# Design review: a minibinder against a Bacteroidota SH3 domain-containing protein

The binder covers a patch of strands and loops on an SH3 domain-containing protein from unclassified Bacteroidota. This surface offers isoleucine and leucine side chains, glutamates and exposed backbone, and the 94-residue binder meets it with helices 3 and 4.

Target sequence: MMDRYITIKPWETNAPYHLELLANDLVQVAEKQPDKPEWKDWIWCHDSINSGWVPKHLIAILNNNTGKVLDNYSAKELSIGAGEVITGIQEYCGWVWSVNDESGEKGWLPEEILLKLSA

Starting binder: QDYRFLLSLFGGSSAELIRRLAKRFKEKLPSSDLSDEEREAVEILHNAVKRLLKAGVSGEEIADTIARLIRLLSKDNPEKFFRFFQRLFDAVQQ

Predicted starting complex, target first:
């Protein structure tokens, strides 16, 4: 059973494009990863157009700067106002892969703006 | 921790009471006597009630969720918002 949440403040992404990965894709892994403790379980990756944080367990390192994607993944963030209901599909290290119940649109939201609904 | 007092402002449960609250929030939004902070809070609460009703959430859960939202929205100035919401909800009960 998936949990539902309500947003307590707005979230707006500044990225019109986002990293989209398919299982078995090759992706570039940044040689220097940003040294940020909140992102320690994520890995910064890029393709020819986009960059984004990817859960570390989804990337198998092949060499210095190339990784194999182990499962489908989207780095898309959801833009949403406050007081909106979402369904949480998956939680990972401070973020929730969510569906906006009104629009059906999917994307990541930070847990800090979400209040879990009862039952 | 004193969310029970906030729950008492809704009269404890009916979907009709919650719909009356949503109507009152909507009516209050154009009022010129709201601060920017009060207006933003009322907008969030109005949208929350509307979305929770559409989602089929029970009146009791809506009331609990709204009380929790009021607490979060008020955390930096709890006495100011508590009095504001108390007056707003007292007017709805008539």
């Amino acid at each position: 059973m998936m949990d539902r949440y309500i947003t307590i403040k707005p979230w707006e992404t500044n990225a019109p494009y986002h990293l989209e990965l398919l299982a078995n894709d090759l992706v570039q892994v940044a040689e220097k990863q940003p040294d940020k403790p909140e992102w320690k379980d994520w890995i910064w990756c890029h393709d020819s157009i986009n960059s984004g944080w990817v859960p570390k367990h989804l990337i198998a390192i092949l060499n210095n700067n190339t990784g194999k994607v182990l499962d489908n993944y989207s780095a898309k963030e959801l833009s949403i106002g406050a007081g909106e209901v979402i369904t949480g599909i998956q939680e990972y290290c401070g973020w929730v892969w969510s569906v906006n119940d009104e629009s059906g649109e999917k994307g990541w939201l930070p847990e800090e703006i979400l209040l879990k609904l009862s039952a | 921790q004193d969310y029970r007092f906030l729950l008492s402002l809704f009269g404890g449960s009916s979907a009709e009471l919650i719909r009356r609250l949503a109507k009152r929030f909507k009516e209050k939004l154009p009022s010129s006597d709201l601060s920017d902070e009060e207006r933003e809070a009322v907008e969030i609460l109005h949208n929350a009630v509307k979305r929770l009703l559409k989602a089929g959430v029970s009146g009791e859960e809506i009331a609990d969720t709204i009380a929790r939202l009021i607490r979060l929205l008020s955390k930096d100035n709890p006495e100011k918002f508590f009095r504001f919401f108390q007056r707003l909800f007292d007017a709805v009960q008539q």

Every structure and effect here is computed, and none is measured in a laboratory. Each step is compared with the reference, the best design so far. Swapped residues belong to the binder, and their contact partners to the target.

1. Ile44 to Val, Arg68 to Leu and Leu69 to Ile come together. Ile44 rests on the target's Ala82, Arg68 touches Leu115 and hydrogen-bonds to the Lys116 backbone, and Leu69 meets Ile6, Ile8 and Leu115. Predicted affinity is lower. No reliable pose emerges, and the loss cannot be assigned to one swap.

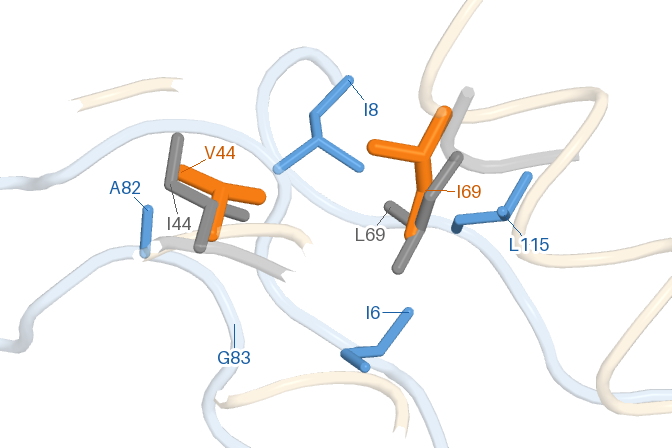
Leu69 to Ile and Ile44 to Val near target Ile6, Ile8 and Ala82, with old side chains gray, new ones orange and target residues blue. In every panel, a dashed line is a polar contact in that particular model; the text follows the consensus of the predictions, so the two can differ.

2. Lys54 to Tyr, Glu61 to Ile and Thr65 to Tyr alter, respectively, a salt bridge to Glu102, a hydrogen bond to the Ser118 backbone and a contact with Leu117. The predicted effect is strongly negative. The binder's placement is uncertain, but losing two charged partners for polar sites may contribute.

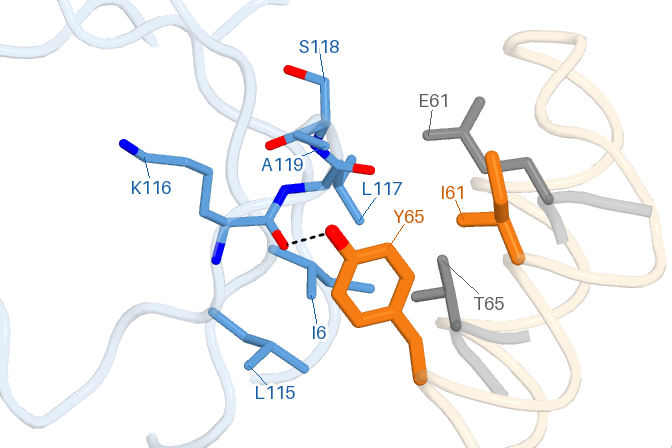
Thr65 to Tyr and Glu61 to Ile near target Leu117 and Ser118.

3. The swaps are Ala48 to Pro, Leu52 to Phe and Glu61 to Tyr. Ala48 grazes Ile6 and Gly83, Leu52 lies against Ile6, Val85 and Leu117, and Glu61 bonds to Ser118. Predicted affinity is far lower, with no dependable pose. Proline may distort helix 3, though its effect is not isolated.

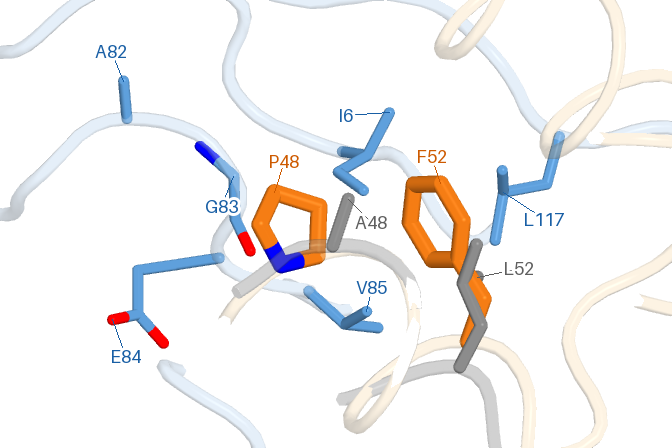
Leu52 to Phe and Ala48 to Pro, overlaid on the reference pose near target Ile6 and Val85.

4. Lys54 to Val, Glu61 to Val and Arg68 to Tyr replace the polar partners of Glu102, Ser118 and Lys116. The result is much lower predicted affinity. New contacts are unclear, but valine cannot supply a salt bridge or a side-chain hydrogen bond.

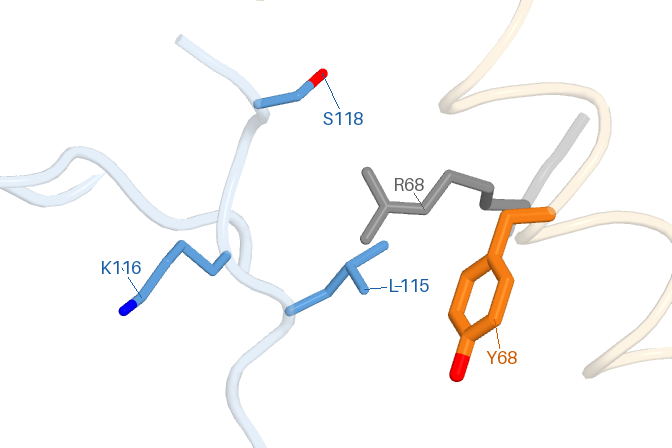
Arg68 to Tyr near target Leu115 and Lys116.

5. Asn47 to Gln lengthens a helix 3 side chain that hydrogen-bonds to Glu84 and the backbone of Ala82 and Gly83. The predicted effect is large and negative, and the pose becomes uncertain. Since the amide is retained, these bonds probably depend on asparagine's exact reach.

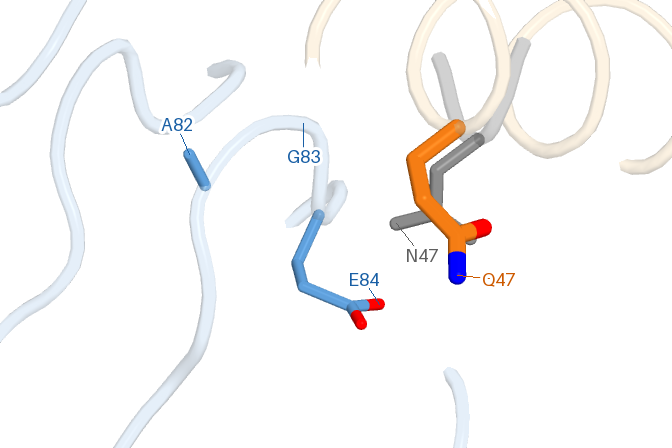
Asn47 to Gln near target Ala82, Gly83 and Glu84.

6. Leu69 to Tyr changes the helix 4 residue facing Ile6, Ile8 and Leu115. Predicted affinity is lower, without a trustworthy pose. A rigid ring bearing a hydroxyl may fit this aliphatic patch less well than leucine.

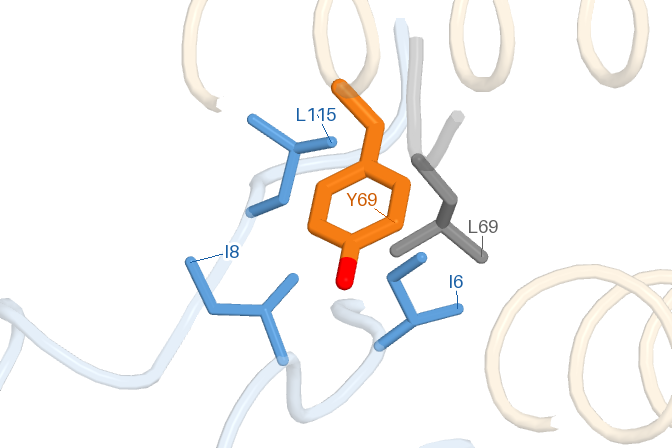
Leu69 to Tyr near target Ile6, Ile8 and Leu115.

7. Ala48 to Glu and Leu52 to Glu, both beside Ile6, accompany Arg68 to Tyr, at the contact with Leu115 and Lys116. Predicted affinity is far lower. The complex is poorly defined, and placing two charges against nonpolar surface is one plausible cause.

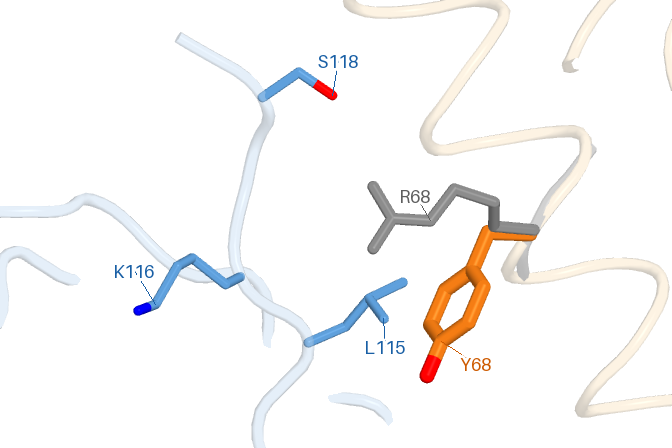
Arg68 to Tyr, overlaid on the reference pose near target Leu115 and Lys116.

8. Leu69 to Gln puts an amide where leucine touches Ile6, Ile8 and Leu115. The predicted effect is strongly negative, leaving no clear pose. Tyrosine costs less here, which suggests that nonpolar surface matters as well as shape.

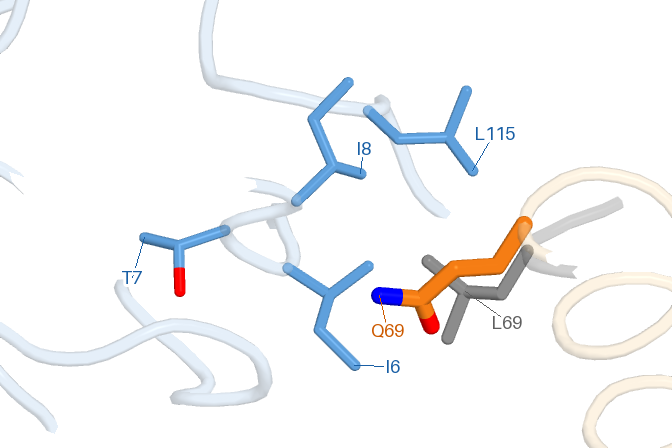
Leu69 to Gln near target Ile6, Ile8 and Leu115.

9. Ile44 to Thr makes the helix 3 residue resting on Ala82 smaller and more polar. Predicted affinity is higher, and this design becomes the reference. Thr44 keeps that contact, while the binder's Ala48 now settles against Ile6. The smaller side chain may let the helix sit closer.

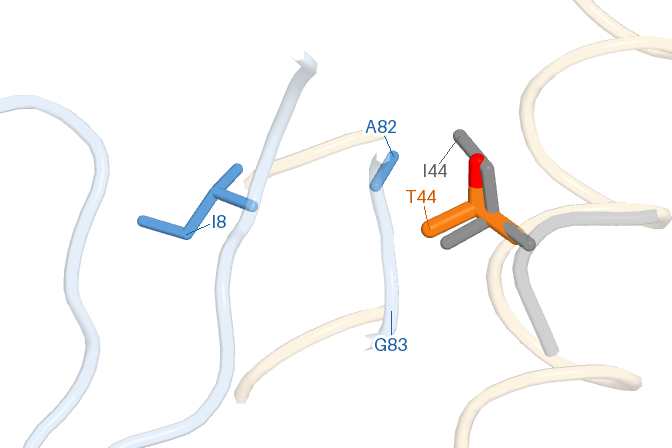
Ile44 to Thr near target Ala82 and Gly83.

10. Pro30 to Asp, Leu52 to Met and Leu72 to Arg span three helices. Pro30 has no lasting target contact, Leu52 touches Ile6 and Leu117, and Leu72 touches Ile8 and Leu115. The predicted effect is positive, and all three carry forward. Arg72 retains Ile8 and hydrogen-bonds to the Glu112 backbone, Met52 keeps only Ile6, and the binder's Arg51 stops packing against Glu102. Arginine's nonpolar stem and polar tip may explain the gain, but no variant tests it alone.

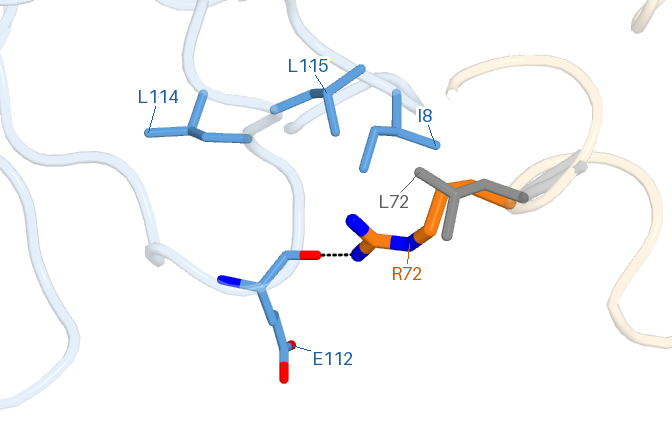
Leu72 to Arg near target Ile8 and Glu112.

11. Met52 to Val shortens the residue against Ile6, while Thr65 to Tyr enlarges the one against Leu117. Predicted affinity is much lower, with no settled pose. Step 2 shares Tyr65, so crowding near Leu117 is a possibility.

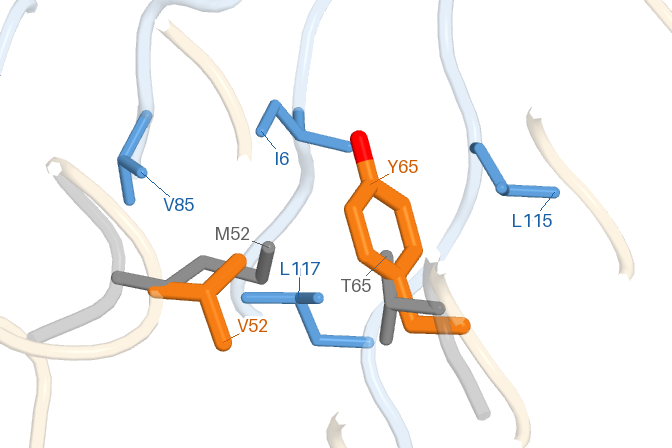
Thr65 to Tyr and Met52 to Val near target Ile6 and Leu117.

12. Ala48 to Met, Ala55 to Met and Glu61 to Leu are combined. Ala48 touches Ile6, the Ala55 backbone bonds to Arg4, and Glu61 bonds to Ser118. The predicted effect is sharply negative. With the placement in doubt, either added bulk or the missing carboxylate could be responsible.

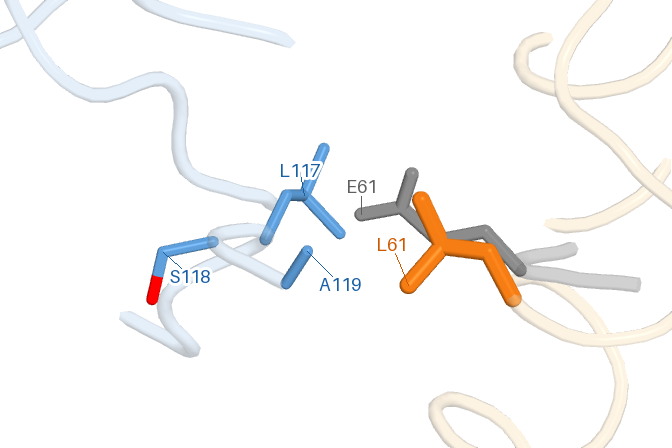
Glu61 to Leu near target Leu117 and Ser118.

13. Ala48 to Glu, on its own, replaces the methyl group against Ile6. Predicted affinity is far lower, and no reliable pose remains. This spot probably has little room for a longer side chain, especially a charged one.

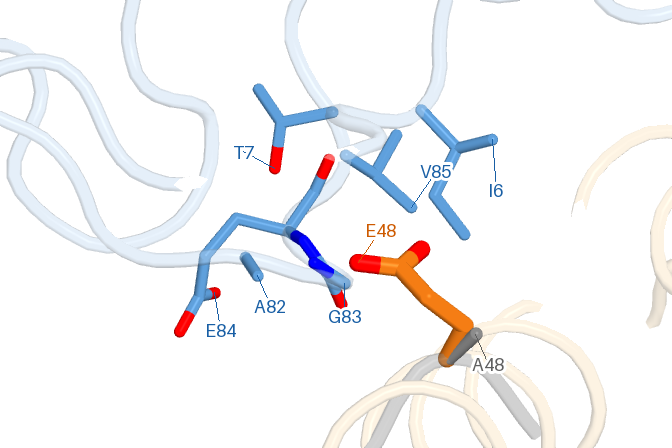
Ala48 to Glu, overlaid on the reference pose near target Ile6, Gly83 and Glu84.

14. Leu73 to Pro changes a residue that only brushes Ile8. The predicted effect is large and negative, with an uncertain pose. So light a contact hardly explains the loss. More likely proline, which lacks a backbone amide hydrogen, disrupts helix 4.

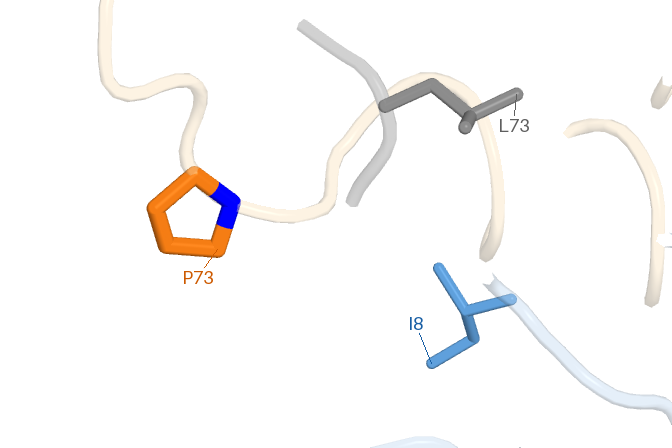
Leu73 to Pro, overlaid on the reference pose near target Ile8.

15. Thr65 to Phe and Arg68 to Glu alter the residues facing Leu115 through Leu117. Much lower predicted affinity follows, without a dependable pose. The ring may crowd Leu117, and glutamate cannot donate arginine's hydrogen bond to the Lys116 backbone.

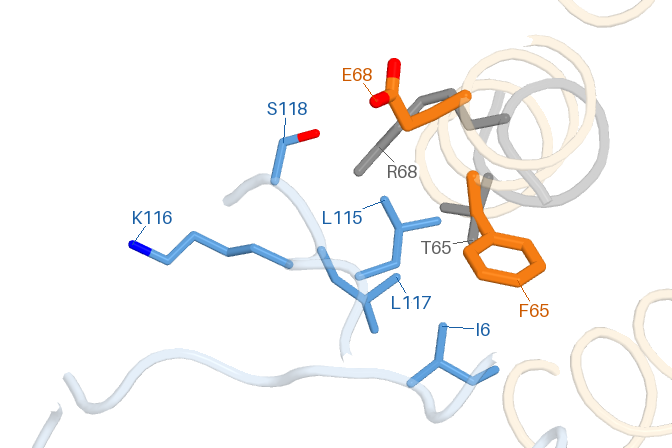
Thr65 to Phe and Arg68 to Glu near target Leu115, Lys116 and Leu117.

16. Arg51 to Phe, Ala55 to Leu and Leu73 to Asp involve a salt bridge to Glu84, a backbone bond to Arg4 and a glancing contact with Ile8. The predicted effect is strongly negative. New contacts cannot be trusted, though removal of the salt bridge may contribute.

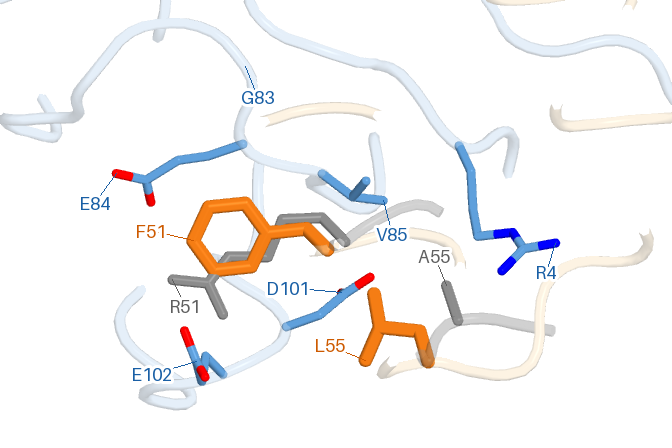
Arg51 to Phe and Ala55 to Leu near target Arg4, Glu84 and Glu102.

17. Leu53 to Lys in helix 3 and Ile70 to Ala in helix 4 replace residues with no persistent target contact. Predicted affinity is higher, and both join the reference. Neither new residue engages the target steadily, so their contacts do not explain the gain.

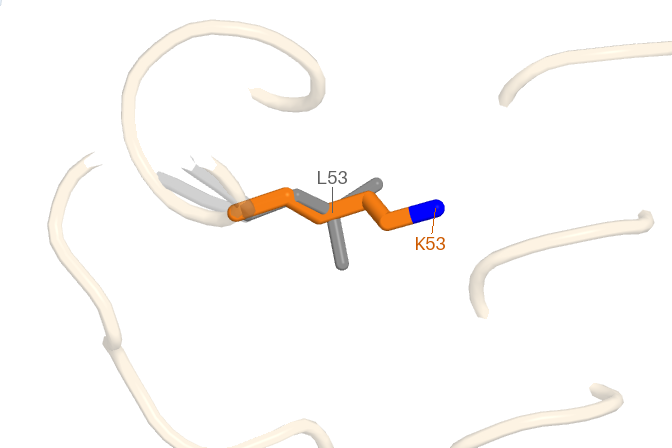
Leu53 to Lys, with no target residue close enough to draw.

18. Asn47 to Glu and Arg68 to Glu replace hydrogen-bond partners of Ala82, Gly83, Glu84 and Lys116. Predicted affinity is far lower. Glu47 sits near the like-charged Glu84, and Glu68 keeps Leu115 but loses the Lys116 bond. Repulsion and lost hydrogen bonds probably outweigh renewed packing of the binder's Met52 against Ile6.

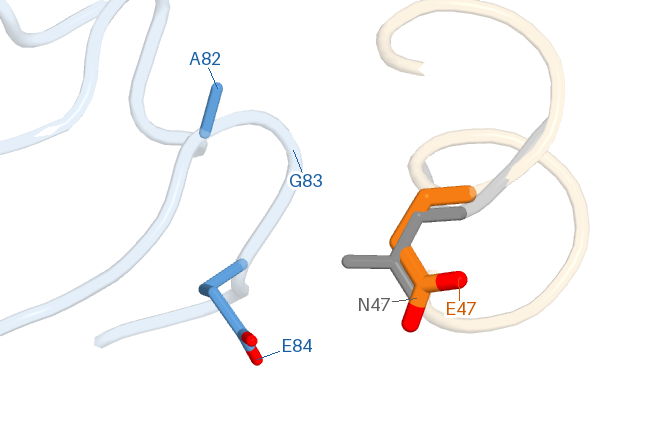
Asn47 to Glu near target Ala82, Gly83 and Glu84.

The best design comes from step 17, with far higher predicted affinity than the start and a confidently modelled interface. It carries Pro30 to Asp, Ile44 to Thr, Leu52 to Met, Leu53 to Lys, Ile70 to Ala and Leu72 to Arg.

Final binder: QDYRFLLSLFGGSSAELIRRLAKRFKEKLDSSDLSDEEREAVETLHNAVKRMKKAGVSGEEIADTIARLARRLSKDNPEKFFRFFQRLFDAVQQ

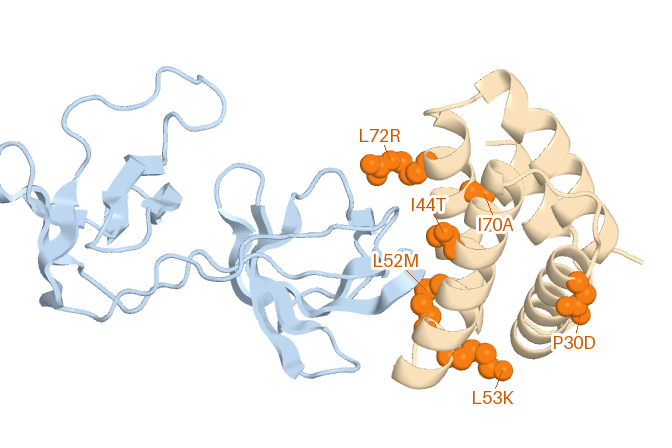
The final complex, with the target pale blue, the binder pale orange and side chains that differ from the start as orange spheres.

The predictions favor a compact nonpolar center, with binder Ala48 against target Ile6 and binder Leu69 against Ile8 and Leu115. Along helix 3, they prefer threonine to isoleucine at position 44, and asparagine at 47 for bonding to the target backbone. These four positions have support from single swaps.

The rest of the modelled interface is tested only in combinations. Binder Arg51 and Lys54 supply positive charge to the target's Glu84 and Glu102, and the Ala55 backbone bonds to target Arg4. On helix 4, the small Thr65 meets target Leu117, while the long polar side chains of Glu61, Arg68 and Arg72 reach the target backbone at Ser118, Lys116 and Glu112. The predictions disfavor proline in either helix, aromatic rings at binder positions 65 and 69, glutamine at 47 or 69, and glutamate at 48 and probably at 47 and 68.